A nanobody on an acidic, tryptophan-bearing face of a MarR-family regulator

Let's begin with the chemical problem. The target is a MarR family transcriptional regulator from a Chloroflexota bacterium, and the site is a patchwork. One helix offers acidic side chains and an exposed tryptophan. A second offers a greasy strip of alanines with another tryptophan. Glycine-rich loops lie alongside, with plenty of backbone to hydrogen-bond. A binder has to satisfy charge, grease and bare backbone within a small area.

Every structure and every verdict here comes from computation; nothing has been tested at the bench, so whether any design truly binds is unknown.

The target sequence: MPGQMYDPAIQRAVLEKLARWRQLPEGDLIGMLSPVERLRYRPEALDDLEWDGLIVARDAGDERVVSITEAGEAWLRQRGGIQSEGGGAA
The starting nanobody: QVQLQESGGGLVQAGGSLRLSCAASGSGDGLALITWYRQAPGKQREWVATMNRRGEIFYASSVEGRFTLSRDNAKNTVYLQMNSLKPEDTAVYYCNLEYRRRDYWGQGTQVTVSS

Backbone model:
Amino acid sequence: MPGQMYDPAIQRAVLEKLARWRQLPEGDLIGMLSPVERLRYRPEALDDLEWDGLIVARDAGDERVVSITEAGEAWLRQRGGIQSEGGGAA
Amino acid sequence: QVQLQESGGGLVQAGGSLRLSCAASGSGDGLALITWYRQAPGKQREWVATMNRRGEIFYASSVEGRFTLSRDNAKNTVYLQMNSLKPEDTAVYYCNLEYRRRDYWGQGTQVTVSS
């Protein structure tokens, strides 16, 4: 696991979907990515997030189901500050 | 084979400090994910802080700025320094170690903050 390519933009996109939906099958998560994000997405992104403690993945039959952890939510608060204004307009 | 021992709990007045320790044995070379949780009577277990394998540290909003997580690799021990304690910090504190996809838990240590 150490030494895999780290792609913060894809990891942020994954965490943002999971923060909104809490728990998603992997296929649904991939389907929510933009076309550009999907081209950059690699299955190892989930392995990296899990190794870092930002998600939990479990087998649920044919695919993984992923959930965000509290550390993952804190990661977004700390690093995802693009949406940090409280109810302000764009 | 991996064992965790928490220590450092006790009774303290509001505004005081305690340092909790989580000493690990049998985990090898420190590729470890450490999380502190707490649970007060009649409440759900609450996440407190995580130190990940990269050494990044994340805190719950309720403790950020008051609690500090650190590690002493020579002693294979993680510390949770708790300052400016409040009665709502009263709980049993547990450390969790994730090592090779297994979770290991200590027995917990009681922290009681009186007003």

Residues are numbered straight along each chain as shown, not by an antibody scheme. On the target, D48, E50, W51 and D52 belong to the acidic helix, and A71, A74 and W75 to the greasy one. The nanobody leans on its second loop, CDR2. There N52 and R54 meet D52, R53 meets W51, E56 pairs with R79, and F58 sits among L54, A71, A74 and W75. Outside that loop, L33 touches G53, W47 lies along the alanine helix, and R101 pairs with E50.

Trial 1 is R54K, in CDR2 facing the acidic helix. Predicted binding is essentially unchanged, and the working design stays as it was. R54 forms a salt bridge with the target's D52 and also touches Y6. K54 keeps the salt bridge but loses Y6, while the binder's L31 gains contact with W51. The likely reason for the tie is that lysine keeps the positive charge.

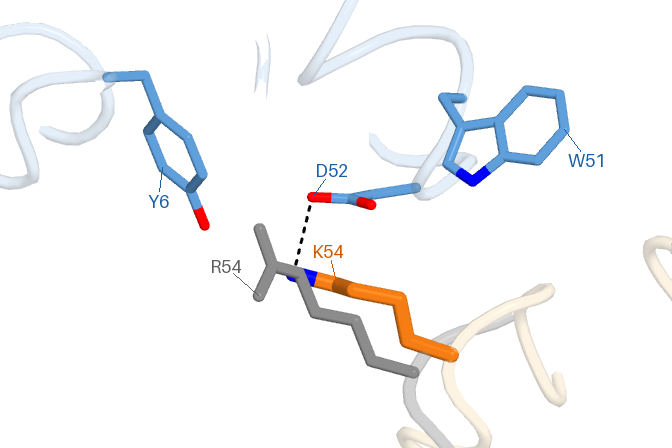
R54K, with target residues Y6, W51 and D52; the old side chain is gray, the new one orange and the target blue. Throughout, dashed lines are the polar contacts of just the one model drawn; only those that persist from model to model count as bonds in the text.

Trial 2 is R54H, at the same position. It is a poorer predicted binder, so R54 stays. H54 still hydrogen-bonds to D52, but the salt bridge and the contact with Y6 are gone, even though L31 again reaches W51. Histidine is mostly uncharged at neutral pH, which probably makes it a weaker partner for an acid than arginine or lysine.

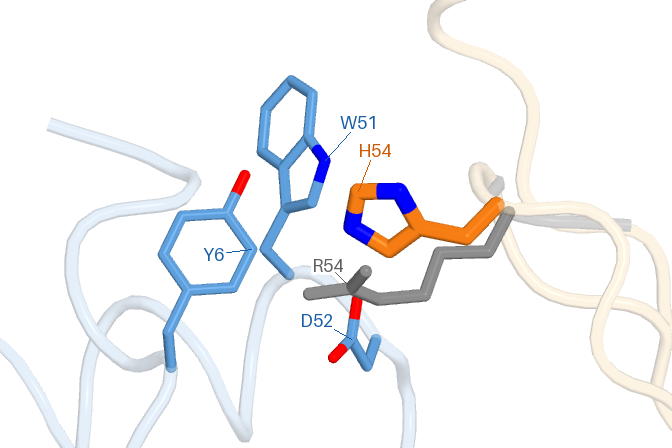
R54H, with target residues Y6, W51 and D52.

Trial 3 is E56W, further along CDR2. It is predicted to strengthen binding, and W56 is carried forward. E56 had a salt bridge with the target's R79. W56 gives that up for only light touches on Y6, D52 and Q83, while the whole pose shifts and R54 leaves Y6. These contacts do not explain the gain.

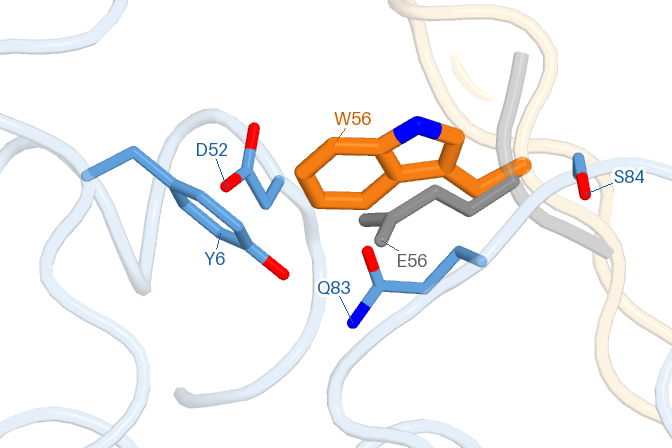
E56W, with the old binder laid onto the new pose, near Y6, D52, Q83 and S84.

Trial 4 is F58Q, where CDR2 meets the greasy helix. The edit is expected to hurt badly, and F58 stays. The phenylalanine rests against L54, A71, A74 and W75. Q58 still touches the alanines and W75 but loses L54, and the pose moves. A polar amide is probably a poor exchange for an aromatic ring on such a greasy surface.

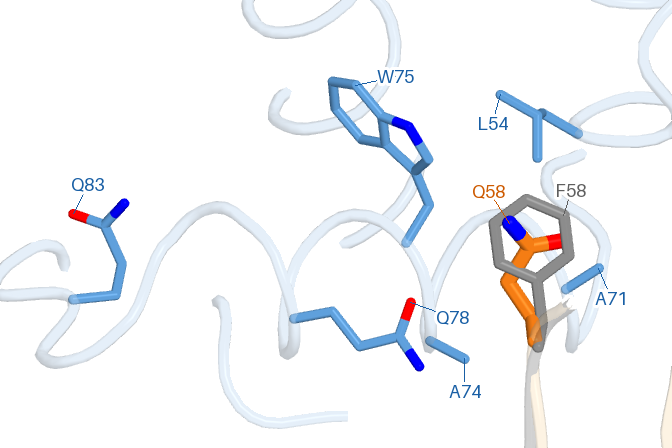
F58Q, with target residues including L54, A71, A74 and W75.

Trial 5 is T50I, at the start of CDR2. Predicted binding is sharply reduced, and T50 is kept. T50 sits against the target's A71. With I50 the model settles on no reliable placement, so there are no new contacts to read. Isoleucine is bulkier and lacks the hydroxyl; either change could matter, and the contacts cannot say which.

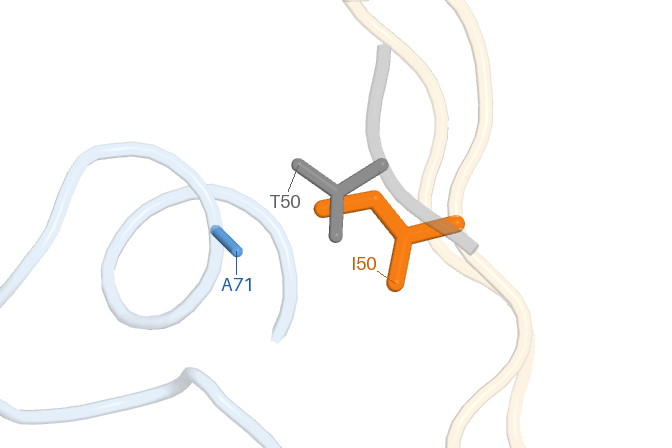
T50I, beside A71 of the target.

Trial 6 joins two edits, N52K and R54H. Together they are predicted to weaken binding severely, and neither is kept. In the working design, the N52 side chain hydrogen-bonds to the backbone of D52, and R54 forms a salt bridge with D52 and touches W51. The double variant has no dependable pose. R54H also lowered the prediction alone, in an earlier background, but the share due to N52K cannot be separated.

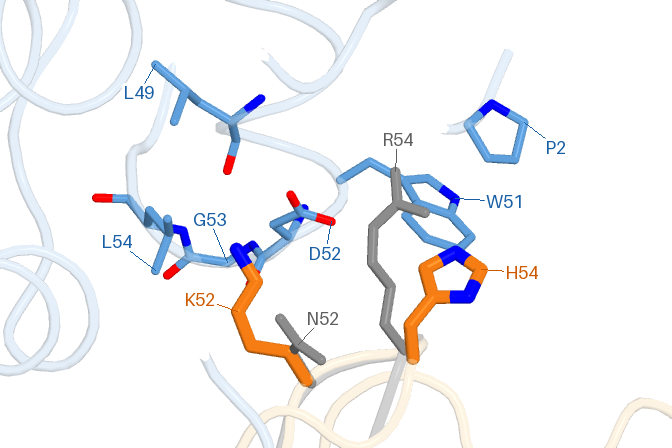
N52K and R54H, with the variant laid onto the earlier design's pose, near W51, D52, G53 and L54.

Trial 7 is I57L, next door to F58. Predicted binding is improved, and L57 joins the working design. I57 only grazes Q78 and S84. At L57 the binder's backbone hydrogen-bonds to Q78 and to the backbone of I82, and the side chain lies against I82 and S84. Both residues are equally greasy, so the difference is presumably one of shape: leucine branches further from the backbone.

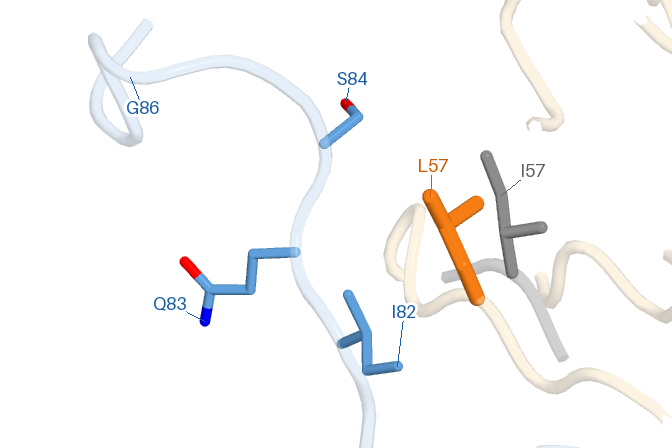
I57L, with target residues I82, Q83, S84 and G86.

Trial 8 is W56M. This is a poorer predicted binder, and W56 remains. In the current pose W56 is well seated against M5, W75 and G81. M56 only brushes W75 and R79, and neighboring L57 loses its hold on I82 and S84. A salt bridge between the binder's R101 and E50 appears, evidently without making up the difference. Methionine is greasy but slimmer, so it probably covers less of this surface.

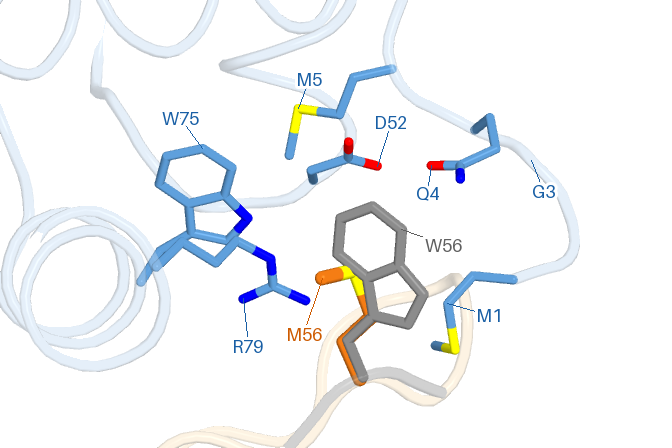
W56M, with target residues including M5, D52, W75 and R79.

Trial 9 is F58P. It is expected to hurt a great deal, and F58 stays. The phenylalanine now touches G81 as well as L54, A71, A74 and W75, whereas P58 yields no trustworthy pose. Proline is fairly nonpolar, unlike the glutamine tried here before, but neither has an aromatic ring, and that shared lack may be what costs them.

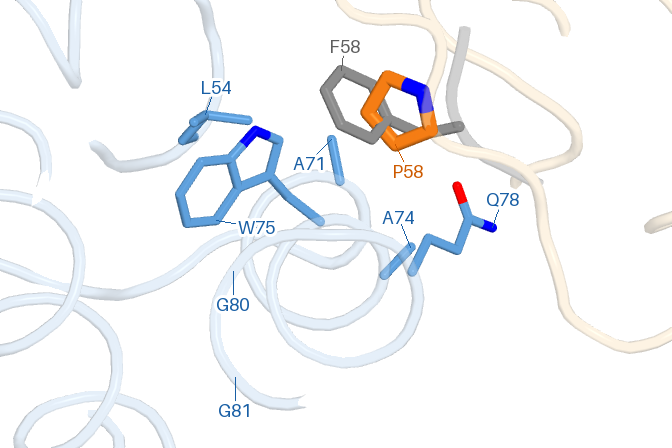
F58P, with target residues including L54, A71, A74, W75 and G81.

Trial 10 pairs L33V, in CDR1, with W56K. Predicted binding falls steeply, and both original residues stay. L33 sits on G53, and W56 covers M5, W75 and G81. The model cannot place the variant reliably. Swapping a broad aromatic for a charged chain looks unfavorable there, but L33V changed too, so the blame cannot be divided.

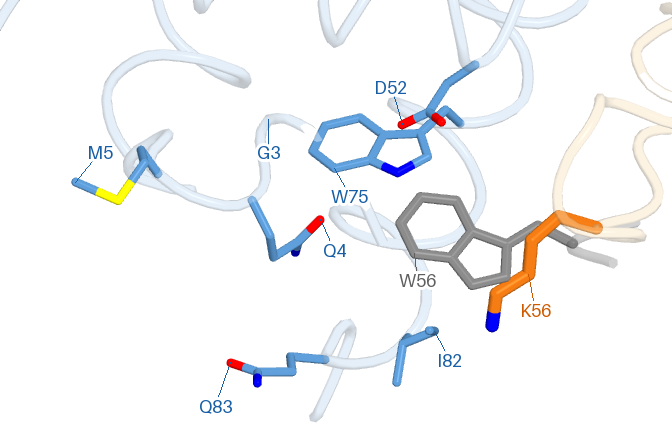
W56K, with target residues including M5, D52, W75 and I82.

Trial 11 pairs N52S, in CDR2, with D103E, in CDR3. The pair is a better predicted binder, and both edits are carried forward. S52 hydrogen-bonds to D52 and still lies against it. Nearby, the backbone of R53 gains a hydrogen bond to D52, while R54 reaches G3 and the backbone of Q4. Position 103 has no steady target contact before or after. The visible changes therefore cluster around S52, though the gain belongs to the pair.

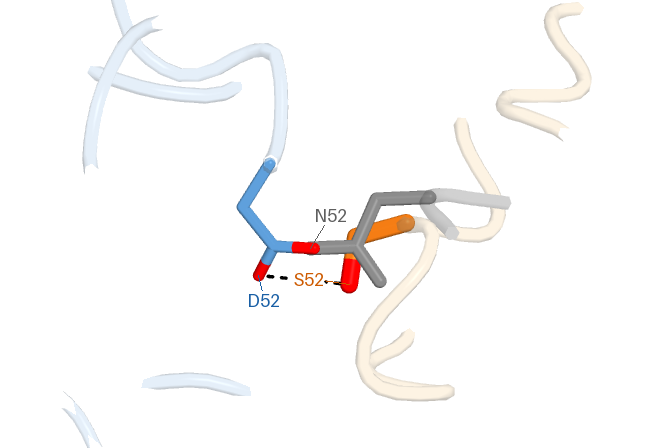
N52S, beside D52 of the target.

Trial 12 is S52T. Predicted binding is strongly reduced, and S52 stays. T52 still touches D52 but loses the hydrogen bond, and the new contacts of R53 with D52 and of R54 with G3 and Q4 vanish. G55, W56 and R101 pick up contacts with S84, D52 and E50, without rescuing the prediction. Threonine keeps the hydroxyl, so its extra methyl is the likely nuisance.

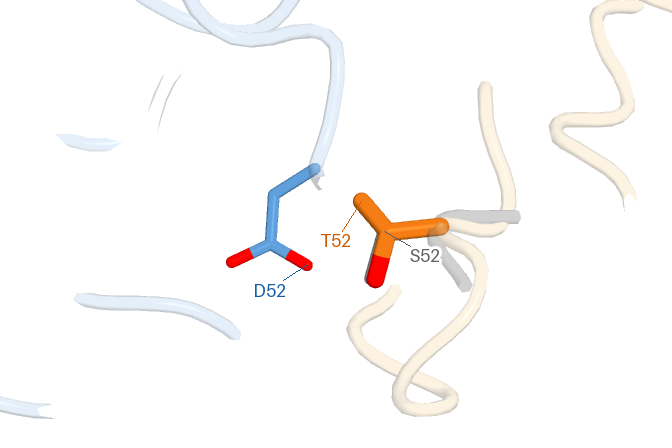
S52T, beside D52 of the target.

Trial 13 joins R54T and F58W. The pair is predicted to be far weaker, and R54 and F58 stay. R54 now forms salt bridges with D48 and D52 and reaches the G3 to M5 stretch; F58 fills the greasy patch. The variant has no reliable pose. Threonine cannot supply the lost charge, but how tryptophan fares at 58 remains open.

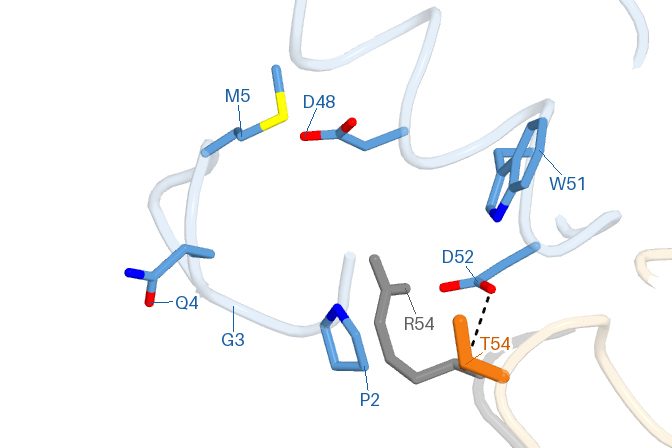
R54T, with target residues including G3, Q4, D48, W51 and D52.

Trial 14 is W56F. It is a much poorer predicted binder, and W56 stays. F56 keeps G81 and finds Q83, but loses M5 and W75. Phenylalanine is aromatic yet smaller than tryptophan, so an aromatic ring alone seems not to be enough. Why it fares worse than methionine did, the contacts do not show.

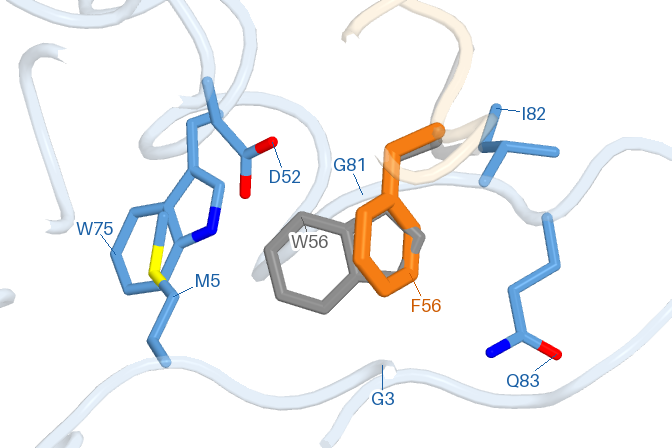
W56F, with target residues including M5, W75, G81 and Q83.

Trial 15 is W56Q. It is predicted to weaken binding, and W56 stays. Q56 hydrogen-bonds to R79 but gives up M5, W75 and G81, and L57 again loses I82 and S84. One polar contact probably cannot replace the broad greasy surface of tryptophan.

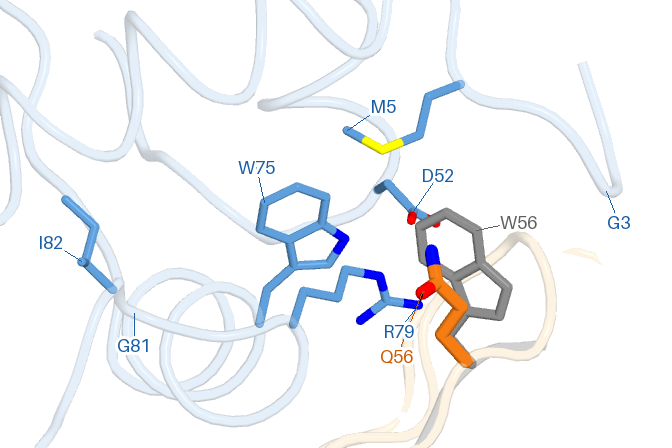
W56Q, with target residues including M5, W75, R79 and G81.

Trial 16 joins R53G and Y59F, both in CDR2. Together they are expected to hurt severely, and neither is kept. The R53 side chain hydrogen-bonds to the backbone of W51 and lies against that residue; Y59 touches I82, and its backbone hydrogen-bonds to R77 and Q78. No reliable pose emerges. Glycine has no side chain to replace arginine's contacts, but the separate effect of Y59F is unknown.

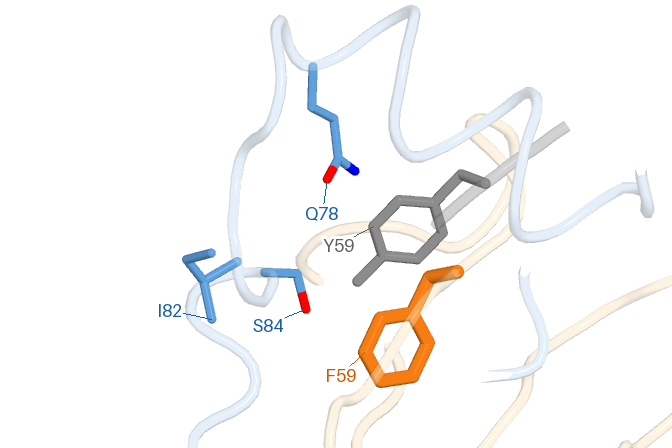
Y59F, with target residues Q78, I82 and S84.

Trial 17 is Y59T. Predicted binding is reduced, and Y59 stays. The backbone hydrogen bond to R77 survives, but the one to Q78 goes, as does contact with I82 from both Y59 and L57. Threonine is small and has no ring, so it probably leaves I82 poorly covered.

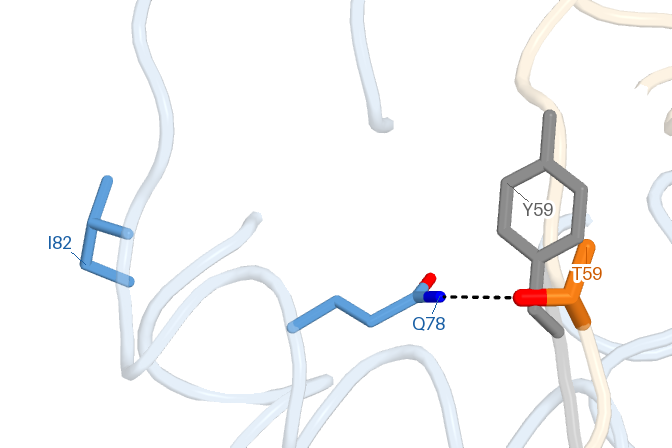
Y59T, with target residues Q78 and I82.

Trial 18 is R54M. It is expected to hurt badly, and R54 stays. M54 still touches W51 and D52, but the salt bridges to D48 and D52 are gone, along with the contacts to G3, Q4 and M5. Methionine is long but uncharged, so length without charge seems not to satisfy this acidic corner.

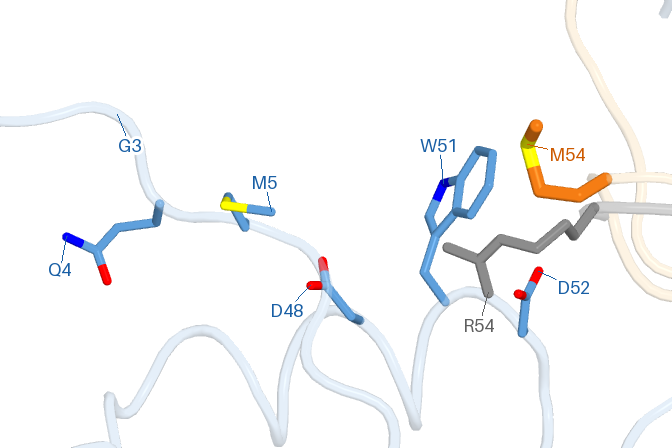
R54M, with target residues including G3, Q4, D48, W51 and D52.

The trials end there. The overall best is the working design from trial 11, carrying E56W, I57L, N52S and D103E, and it is a far better predicted binder than the start.

The final nanobody: QVQLQESGGGLVQAGGSLRLSCAASGSGDGLALITWYRQAPGKQREWVATMSRRGWLFYASSVEGRFTLSRDNAKNTVYLQMNSLKPEDTAVYYCNLEYRRREYWGQGTQVTVSS

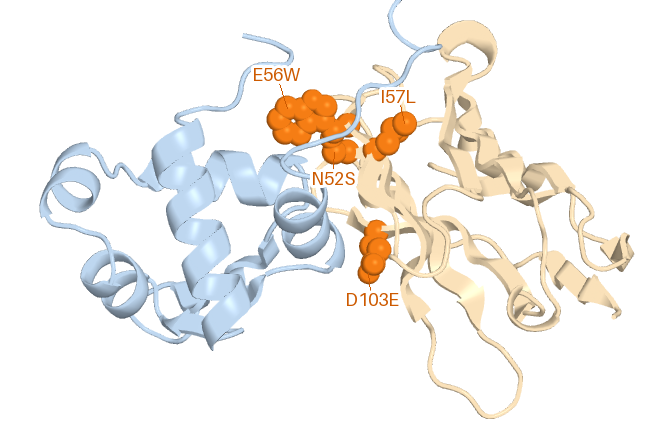
The whole final complex, target pale blue and binder pale orange, with the side chains that differ from the start as orange spheres.

So what does this target want from a binder? The predictions favor a CDR2 that does several jobs at once.

Facing D48 and D52, position 54 wants a positive charge. Arginine serves in the final design, and lysine matched it in the starting one; histidine and methionine both lost ground. Next to it, position 52 favors a small hydroxyl side chain. Serine does well, though its gain came alongside D103E, and threonine's one extra methyl is costly.

Over M5, W75 and G81, position 56 favors tryptophan. Methionine, glutamine and phenylalanine all fall short, so neither grease nor an aromatic ring is sufficient alone. Against the alanine helix, position 58 favors phenylalanine; glutamine and proline do badly, and tryptophan was never tried by itself. Leucine at 57 and tyrosine at 59 cover I82 while the backbone there bonds to the target, so a small residue at 59 is best avoided.

Position 50, against A71, favors threonine over isoleucine. R53 and L33 also make contacts worth keeping, but they were changed only in company, so their own weight is unsettled.